# Minibinder design against phosphoribosylglycinamide formyltransferase

The target is a bacterial protein annotated as phosphoribosylglycinamide formyltransferase.

Target sequence: MGDSVKVSLEPRDPAPAKAGPAASAPGPEARAALERVRRISLALPEAHEKVAWGAPTFRVRDRLFVMFVDNHHRDGRLAIWCNAPPGVQGRLVEADPKHFFVPPYVGPGGWIGVRLDTGLEWRVVAGIVREAYKVVAPKRLITALEQARTRV

The binder is a helical minibinder of 68 residues, starting from: PPSLAEIIRRLAAELKRSGSPGVREAAYAALFAYFMRRYAGGDSDDDDEEEQEEDEEALDEFEEEIFA

The two are predicted to dock like this:
């Protein structure tokens, strides 16, 4: 089997209506999942969303920590690709391969794929996204996040 | 020395002329992985945003040229 090196969505166009006929409209499950990912990601200090490579990406100070990926490789998966601390990818995939996978392109760098279509609790997804954010965020924003979690 | 964006654009042009489709895809995957390590690694630098935007644009153009 060949590797999944293709990007299935066109990454950019100048006008908003860019979806070519090759990309199907997102289904209700994908739209709901994206809204959940947005709520989780954009609650983090200074996080913002930017579309790149045809996909929603979530960033702090323009450093990516999450990419929302809906069937982009015709693999039938609804997922996010998240940055992860060293060693975490291997442990999660080994412990729970139904929910976690090694994503294409960024998998060798330690990123983790998290399926959103397999019943994984959104609390777990939120925790994974917060850890991804901590990999790239400036220290003072991480401190602010940690203080908010302790319920001032 | 040339910027990463210049290197990406030059490589894309060369591979469009003479690279097989499989080589183009592998080159893109390697560049995308490098981009992610560079810009998602946690090093902070105030100038990274402008450099990142230029590199991202070049990578988008690469993908457009070789997968169109």

The target site combines nonpolar residues (W53, L64, M67, Y105, V106, W111) with charged ones (K50, R59, D62, R63). The binder's helix 2 lies against the nonpolar group, while helix 3 meets target W53 and nearby charges. Every structure and outcome here is a prediction, with no binding measurement behind it.

Each mutant is built on and compared with the parent sequence, the best design so far. Residues belong to the binder unless marked as the target's.

## Helix contacts and the connecting loop

The first mutant combines F35V, E49Q, E56G and E63Q. F35 and E56 rest on target W53, E56 also forms salt bridges with target K50 and R59, E49 grazes target D62, and E63 has no stable partner. It is predicted to bind more weakly, and no reliable pose emerges. Lost aromatic packing and charge pairing are plausible causes, as is a flexible glycine within helix 3.

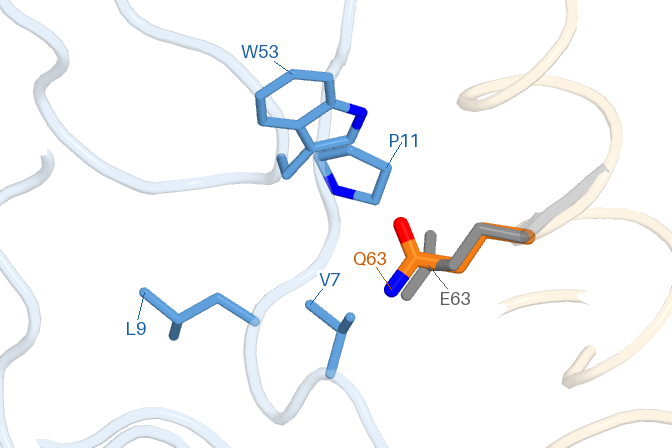
E63Q overlaid on the parent pose near target V7, L9, P11 and W53, with the old side chain gray, the new one orange and target residues blue. The close-ups each come from a single predicted structure, whose polar contacts are dashed; the text follows the consensus of the predictions, so the two can differ.

A40S and A68P change an alanine that touches target W111 and hydrogen-bonds through its backbone to target N83, plus the free terminal residue. Predicted binding is weaker. The mutant cannot be placed with confidence, so its contacts offer no explanation.

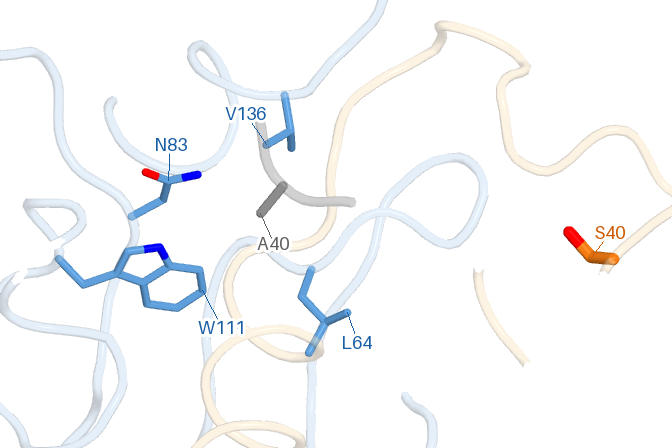
A40S on the parent pose, among target L64, N83, W111 and V136.

In the loop between helices 2 and 3, S44A and D45P replace a serine that brushes target R63 and an aspartate with no lasting contact. This mutant is predicted to bind more weakly and has no dependable pose. The pair may favor a loop shape unsuited to this parent.

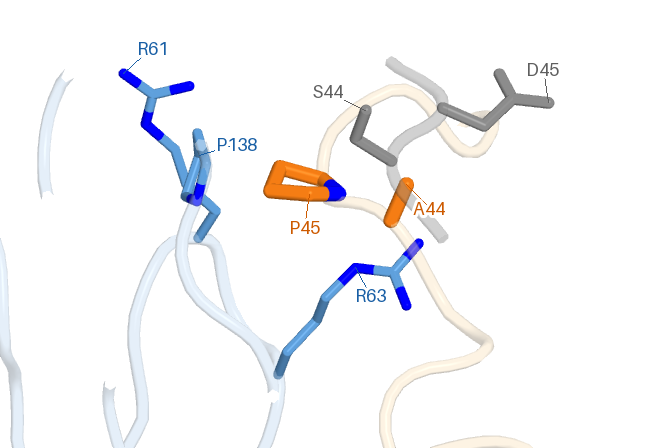
S44A and D45P on the parent pose, near target R61, R63 and P138.

Y28F, A40S, G42P and D47F come together. Y28 lightly touches target W53 and Y105, A40 meets target N83 and W111, G42 skims target R63 and V135, and D47 is unengaged. The mutant is predicted to bind much more tightly and becomes the parent sequence.

In a shifted pose, F28 lies against target Y105 and F47 against target R63. S40 keeps the backbone bond to target N83, sits against target L64 and hydrogen-bonds to that leucine's backbone. P42 has no steady partner but may stiffen the loop. New packing and hydrogen bonding probably help, though no single mutation can be credited.

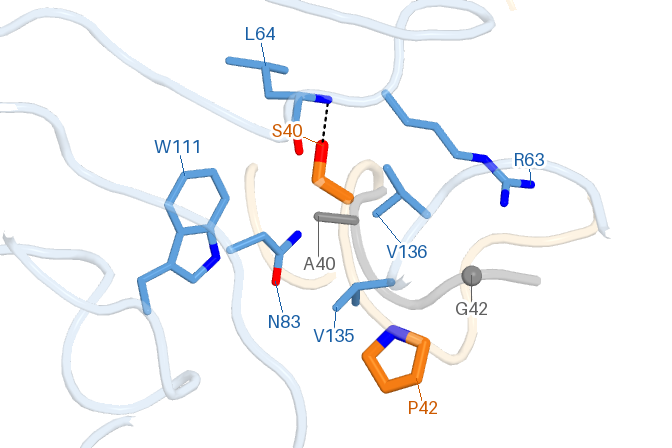
A40S and G42P with target R63, L64, N83, W111, V135 and V136.

## The aromatic patch and its charged rim

A33L enlarges a residue at the fringe of target Y105, and F67Y adds a hydroxyl to a ring with no regular contact. The pair is predicted to bind much more weakly, with its placement uncertain. Leucine may crowd the tyrosine where alanine leaves room.

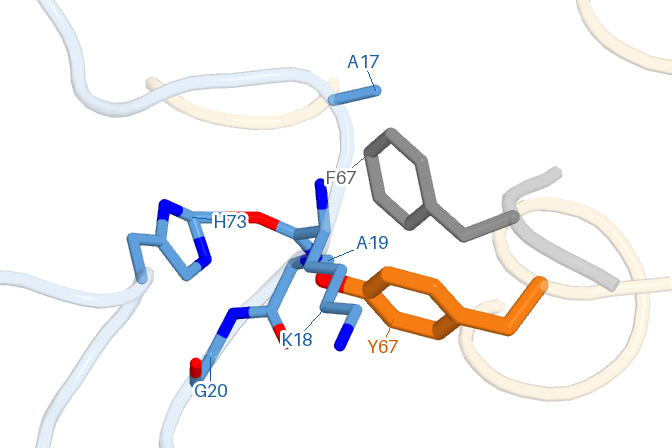
F67Y on the parent pose, near target A17, K18, A19, G20 and H73.

A29K replaces an alanine lying on target Y105, while E56R reverses the charge paired with target K50 and R59. Much weaker binding is predicted, and no clear pose forms. Arginine would likely repel those basic partners, and lysine may fit poorly against the ring.

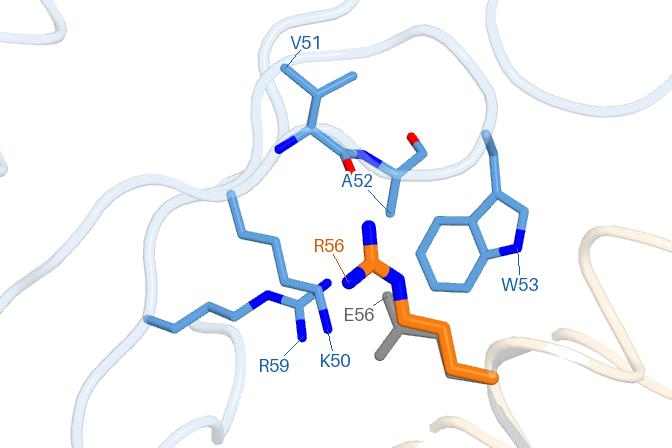
E56R on the parent pose, beside target K50, W53 and R59.

F28Y restores the hydroxyl next to target Y105, and M36A shortens a side chain nestled among target L64, V106 and W111. This mutant is predicted to bind much more weakly. It lacks a trustworthy pose, but removing methionine plausibly leaves a gap in the nonpolar core of the interface.

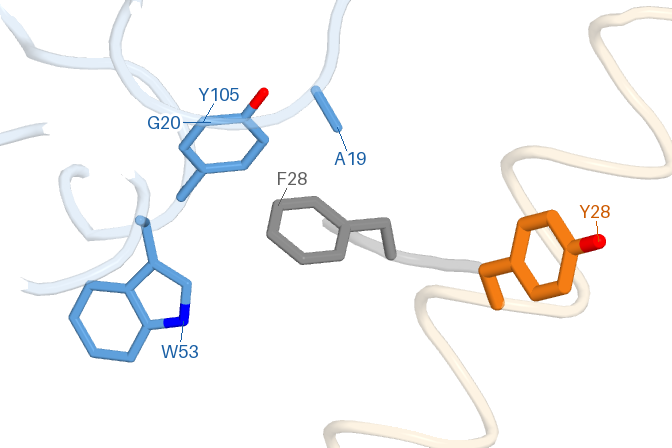
F28Y on the parent pose, near target W53 and Y105.

A12R alters helix 1, which has no steady contact at that position, and Q52M replaces a glutamine hydrogen-bonded to the backbone of target D62. The result is predicted to bind more tightly, and both mutations pass into the parent sequence. M52 leans on target D62, while R12 stays unengaged. Elsewhere, D46 gains a salt bridge with target R63, and E49 approaches the like charge of target D62. The packing and salt bridge may outweigh that repulsion.

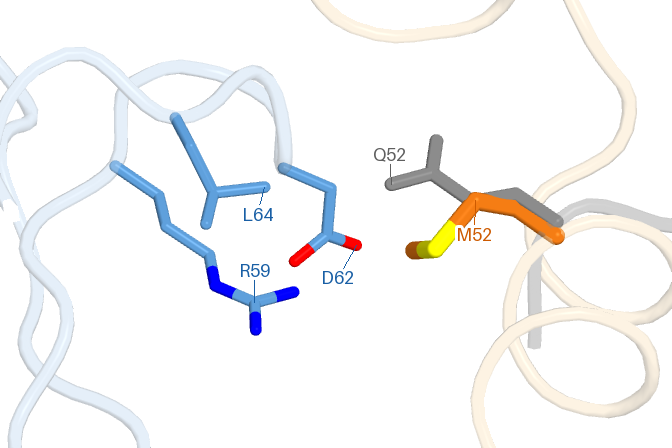
Q52M beside target R59, D62 and L64.

## The end of helix 2 and neighboring contacts

The next mutant carries F28L, F32I, S40Y and E64N. F28 touches target Y105; F32 spans target W53, M67, Y105 and V106; S40 bonds to target L64 and N83; E64 is free. It is predicted to bind much more weakly.

The binder shifts, with L28 leaving target Y105 and I32 reaching only target W53 and Y105. Y40 contacts target R63, L64 and V136 but loses the bond to target N83. F35, M36 and P42 also lose packing. New contacts from Y39, E56 and E63 apparently cannot make up for a less well covered nonpolar patch.

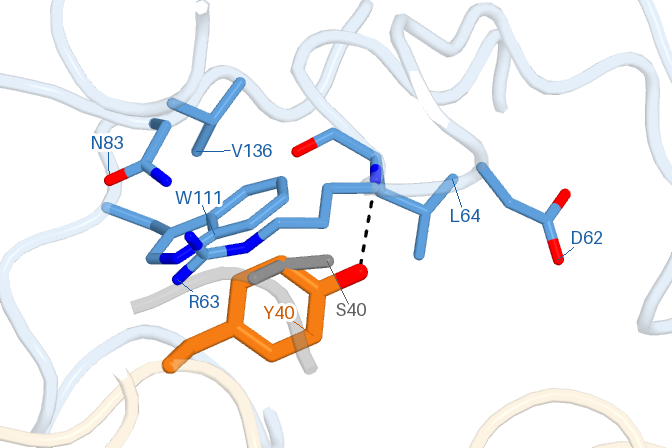
S40Y among target D62, R63, L64, N83, W111 and V136.

S40A, S44A, M52A and E56M replace serines hydrogen-bonded to target L64 and R63, the methionine on target D62, and the glutamate bridging target K50 and R59. Predicted binding is much weaker, with no settled pose. Removing hydroxyls and a charge together probably strips away polar contacts that orient the binder.

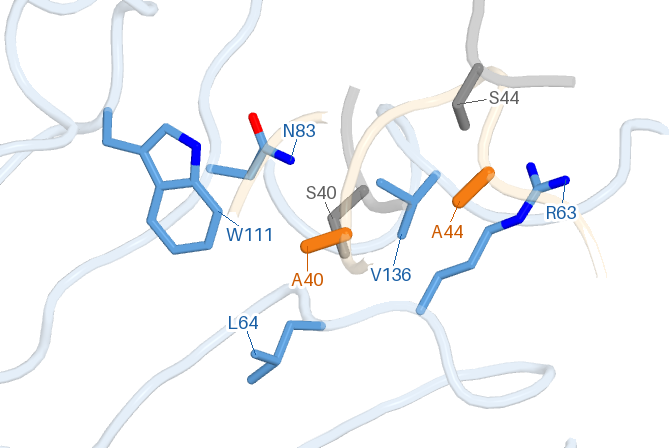
S40A and S44A with target R63, L64, N83, W111 and V136.

A33Q and Y39Q change residues in slight contact with target Y105 and R63, respectively. They come with F35Y and D60Y, at positions that rest on target W53, whose backbone D60 also hydrogen-bonds. The combination is predicted to bind much more weakly, and its position is unresolved. Bulkier side chains may not fit around the tryptophan, and the aspartate's bond is probably lost.

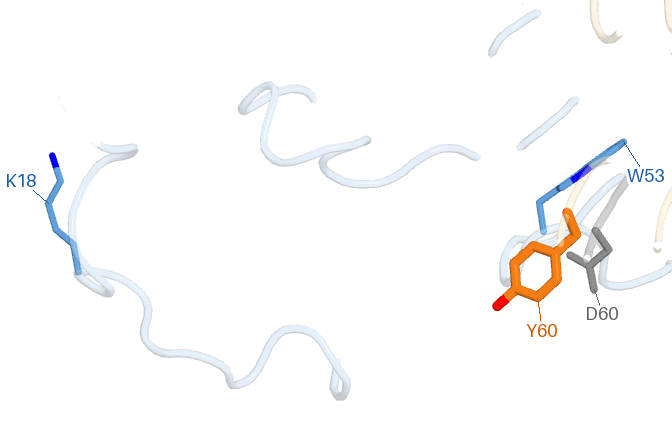
D60Y near target K18 and W53.

G41Q, S44Q, E49K and F67S are tried together. G41 grazes target R63, S44 hydrogen-bonds to it, E49 sits near target D62, and F67 now lies on target H73. Binding is predicted to be much weaker. In the altered pose, K49 forms a salt bridge with target D62 and the backbone of Q41 bonds to target R63. However, Q44 and D45 lack the earlier bonds to that arginine, S40 leaves target L64, and S67 is detached. These losses seem to outweigh the improved charge pairing.

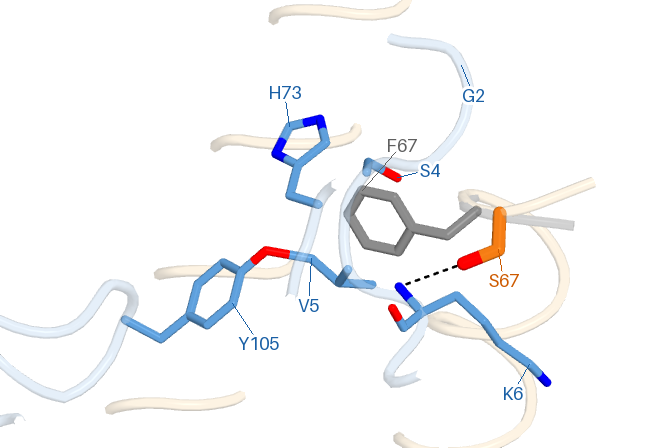
F67S with target residues including H73 and Y105.

F35L swaps the ring on target W53 for a smaller branched side chain, and S40A removes the hydroxyl beside the backbone of target L64. The mutant is predicted to bind much more weakly. L35 has no stable contact, while A40 still meets target L64 and N83 but loses the hydrogen bond to the leucine. Both losses may matter.

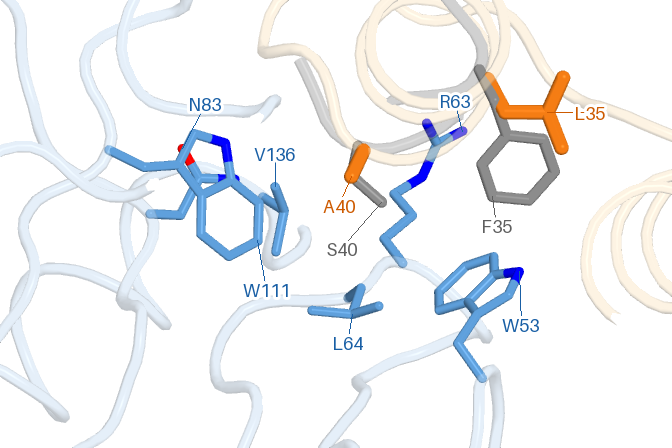
F35L and S40A with target W53, R63, L64, N83 and W111.

S40R and P42D introduce charges where serine bonds to target L64 and N83 and where proline, in this parent, rests on target V135. The prediction is much weaker binding, without a convincing pose. Arginine is probably too large for the serine's niche, and aspartate is a poor partner for valine.

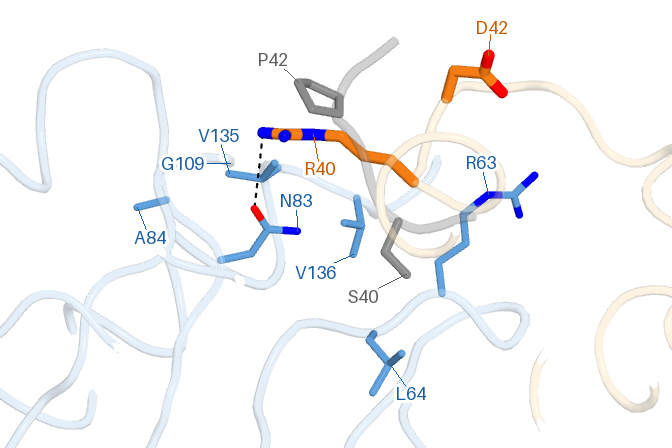
S40R and P42D near target R63, L64, N83, V135 and V136.

## Contacts around target W53, R63 and Y105

A29V enlarges the alanine facing target Y105, and F47Q replaces the ring lying across target D62 and R63. Together they are predicted to bind much more weakly. V29 keeps its contact, but Q47 disengages and the binder moves, separating F28 from target Y105 and breaking the S44 bond to target R63. Y39 and M52 pick up that arginine, while E56 nears the like-charged target D62. Either the missing ring or the added bulk could drive the shift.

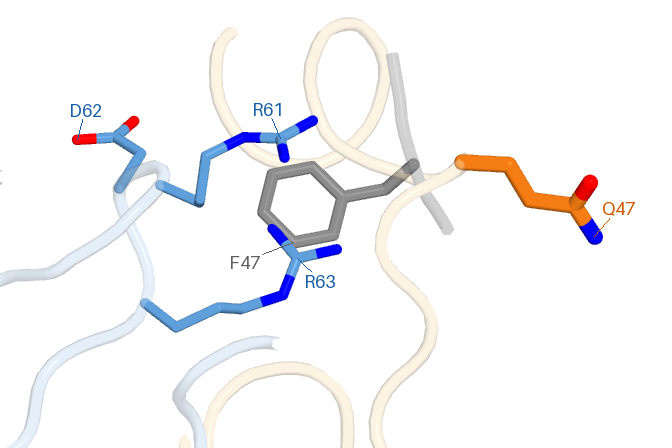
F47Q beside target R61, D62 and R63.

F28Y and S40A restore starting residues at the contacts with target Y105 and L64. This mutant is predicted to bind more weakly. Y28 still rests on target Y105, and A40 keeps its packing and its backbone bond to target N83. The missing hydrogen bond to target L64 is a likely cost. The larger drops seen when these mutations accompany M36A or F35L suggest, without isolating them, that M36 and F35 matter.

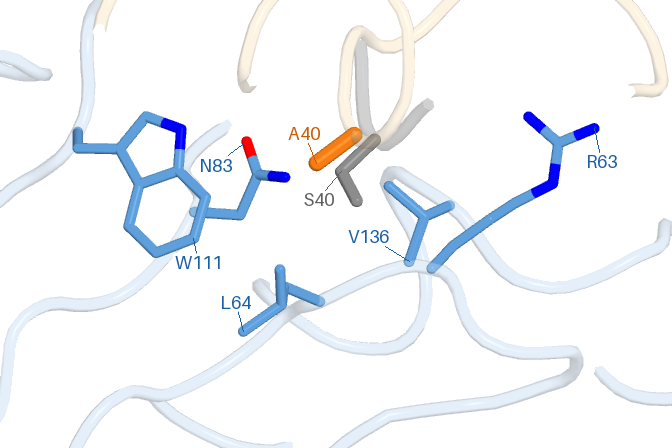
S40A among target R63, L64, N83, W111 and V136.

On helix 3, L59Q and D60V replace a leucine that skims target W53 and the aspartate that sits against it and bonds to its backbone. Much weaker binding is predicted, and the binder has no well-defined placement. Valine cannot supply that side-chain hydrogen bond and may also destabilize the helix.

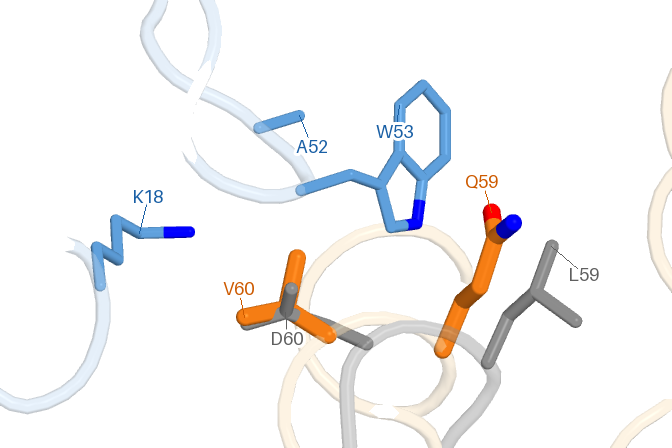
L59Q and D60V on the parent pose, near target K18, A52 and W53.

D45P and A68P put prolines at a loop position whose backbone bonds to target R63 and at the unengaged terminus. The mutant is predicted to bind more tightly and becomes the parent sequence. P45 retains the backbone bond, Y39 gains one to the same arginine, and P68 stays free. Proline may hold this loop in a suitable shape. Each mutation appears earlier in a mutant with weaker predicted binding, so any benefit seems to depend on the surrounding sequence.

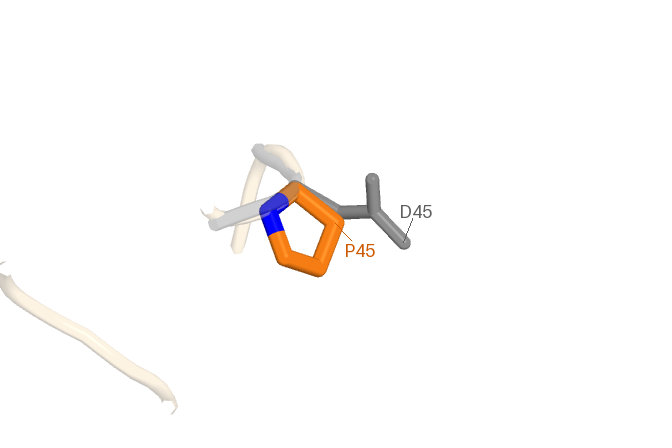
D45P with the two binders superimposed and no target residue near enough to draw.

## The whole interface

The best design overall carries A12R, Y28F, A40S, G42P, D45P, D47F, Q52M and A68P. It is predicted to bind much more tightly than the starting design, with a confidently modelled interface.

Final sequence: PPSLAEIIRRLRAELKRSGSPGVREAAFAALFAYFMRRYSGPDSPDFDEEEMEEDEEALDEFEEEIFP

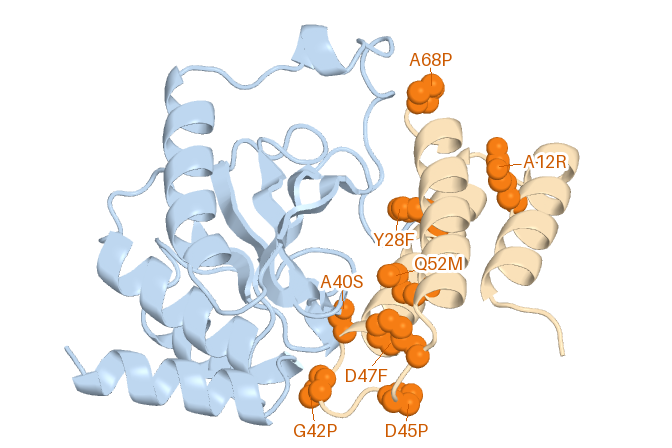
The final complex, with the target pale blue, the binder pale orange and side chains that differ from the start as orange spheres.

The predictions favor a broad nonpolar face on helix 2: F28 and a small A29 against target Y105, F32 across the patch, F35 on target W53, and a long M36 reaching target L64, V106 and W111. At position 40 they favor serine, small enough to fit and able to bond to the backbone of target L64.

The preferred loop contains prolines and surrounds target R63 with the S44 hydroxyl, the acidic D46, the F47 ring and backbone hydrogen bonds. Helix 3 does best with methionine at 52 against target D62, glutamate at 56 facing target K50 and R59, and L59 and D60 at target W53.

The predictions disfavor shrinking the large nonpolar contacts, adding bulk at 29, 33 or 40, and removing the acids at 56 or 60. Because every mutant changes several residues, these preferences are better supported as a pattern than at any single position.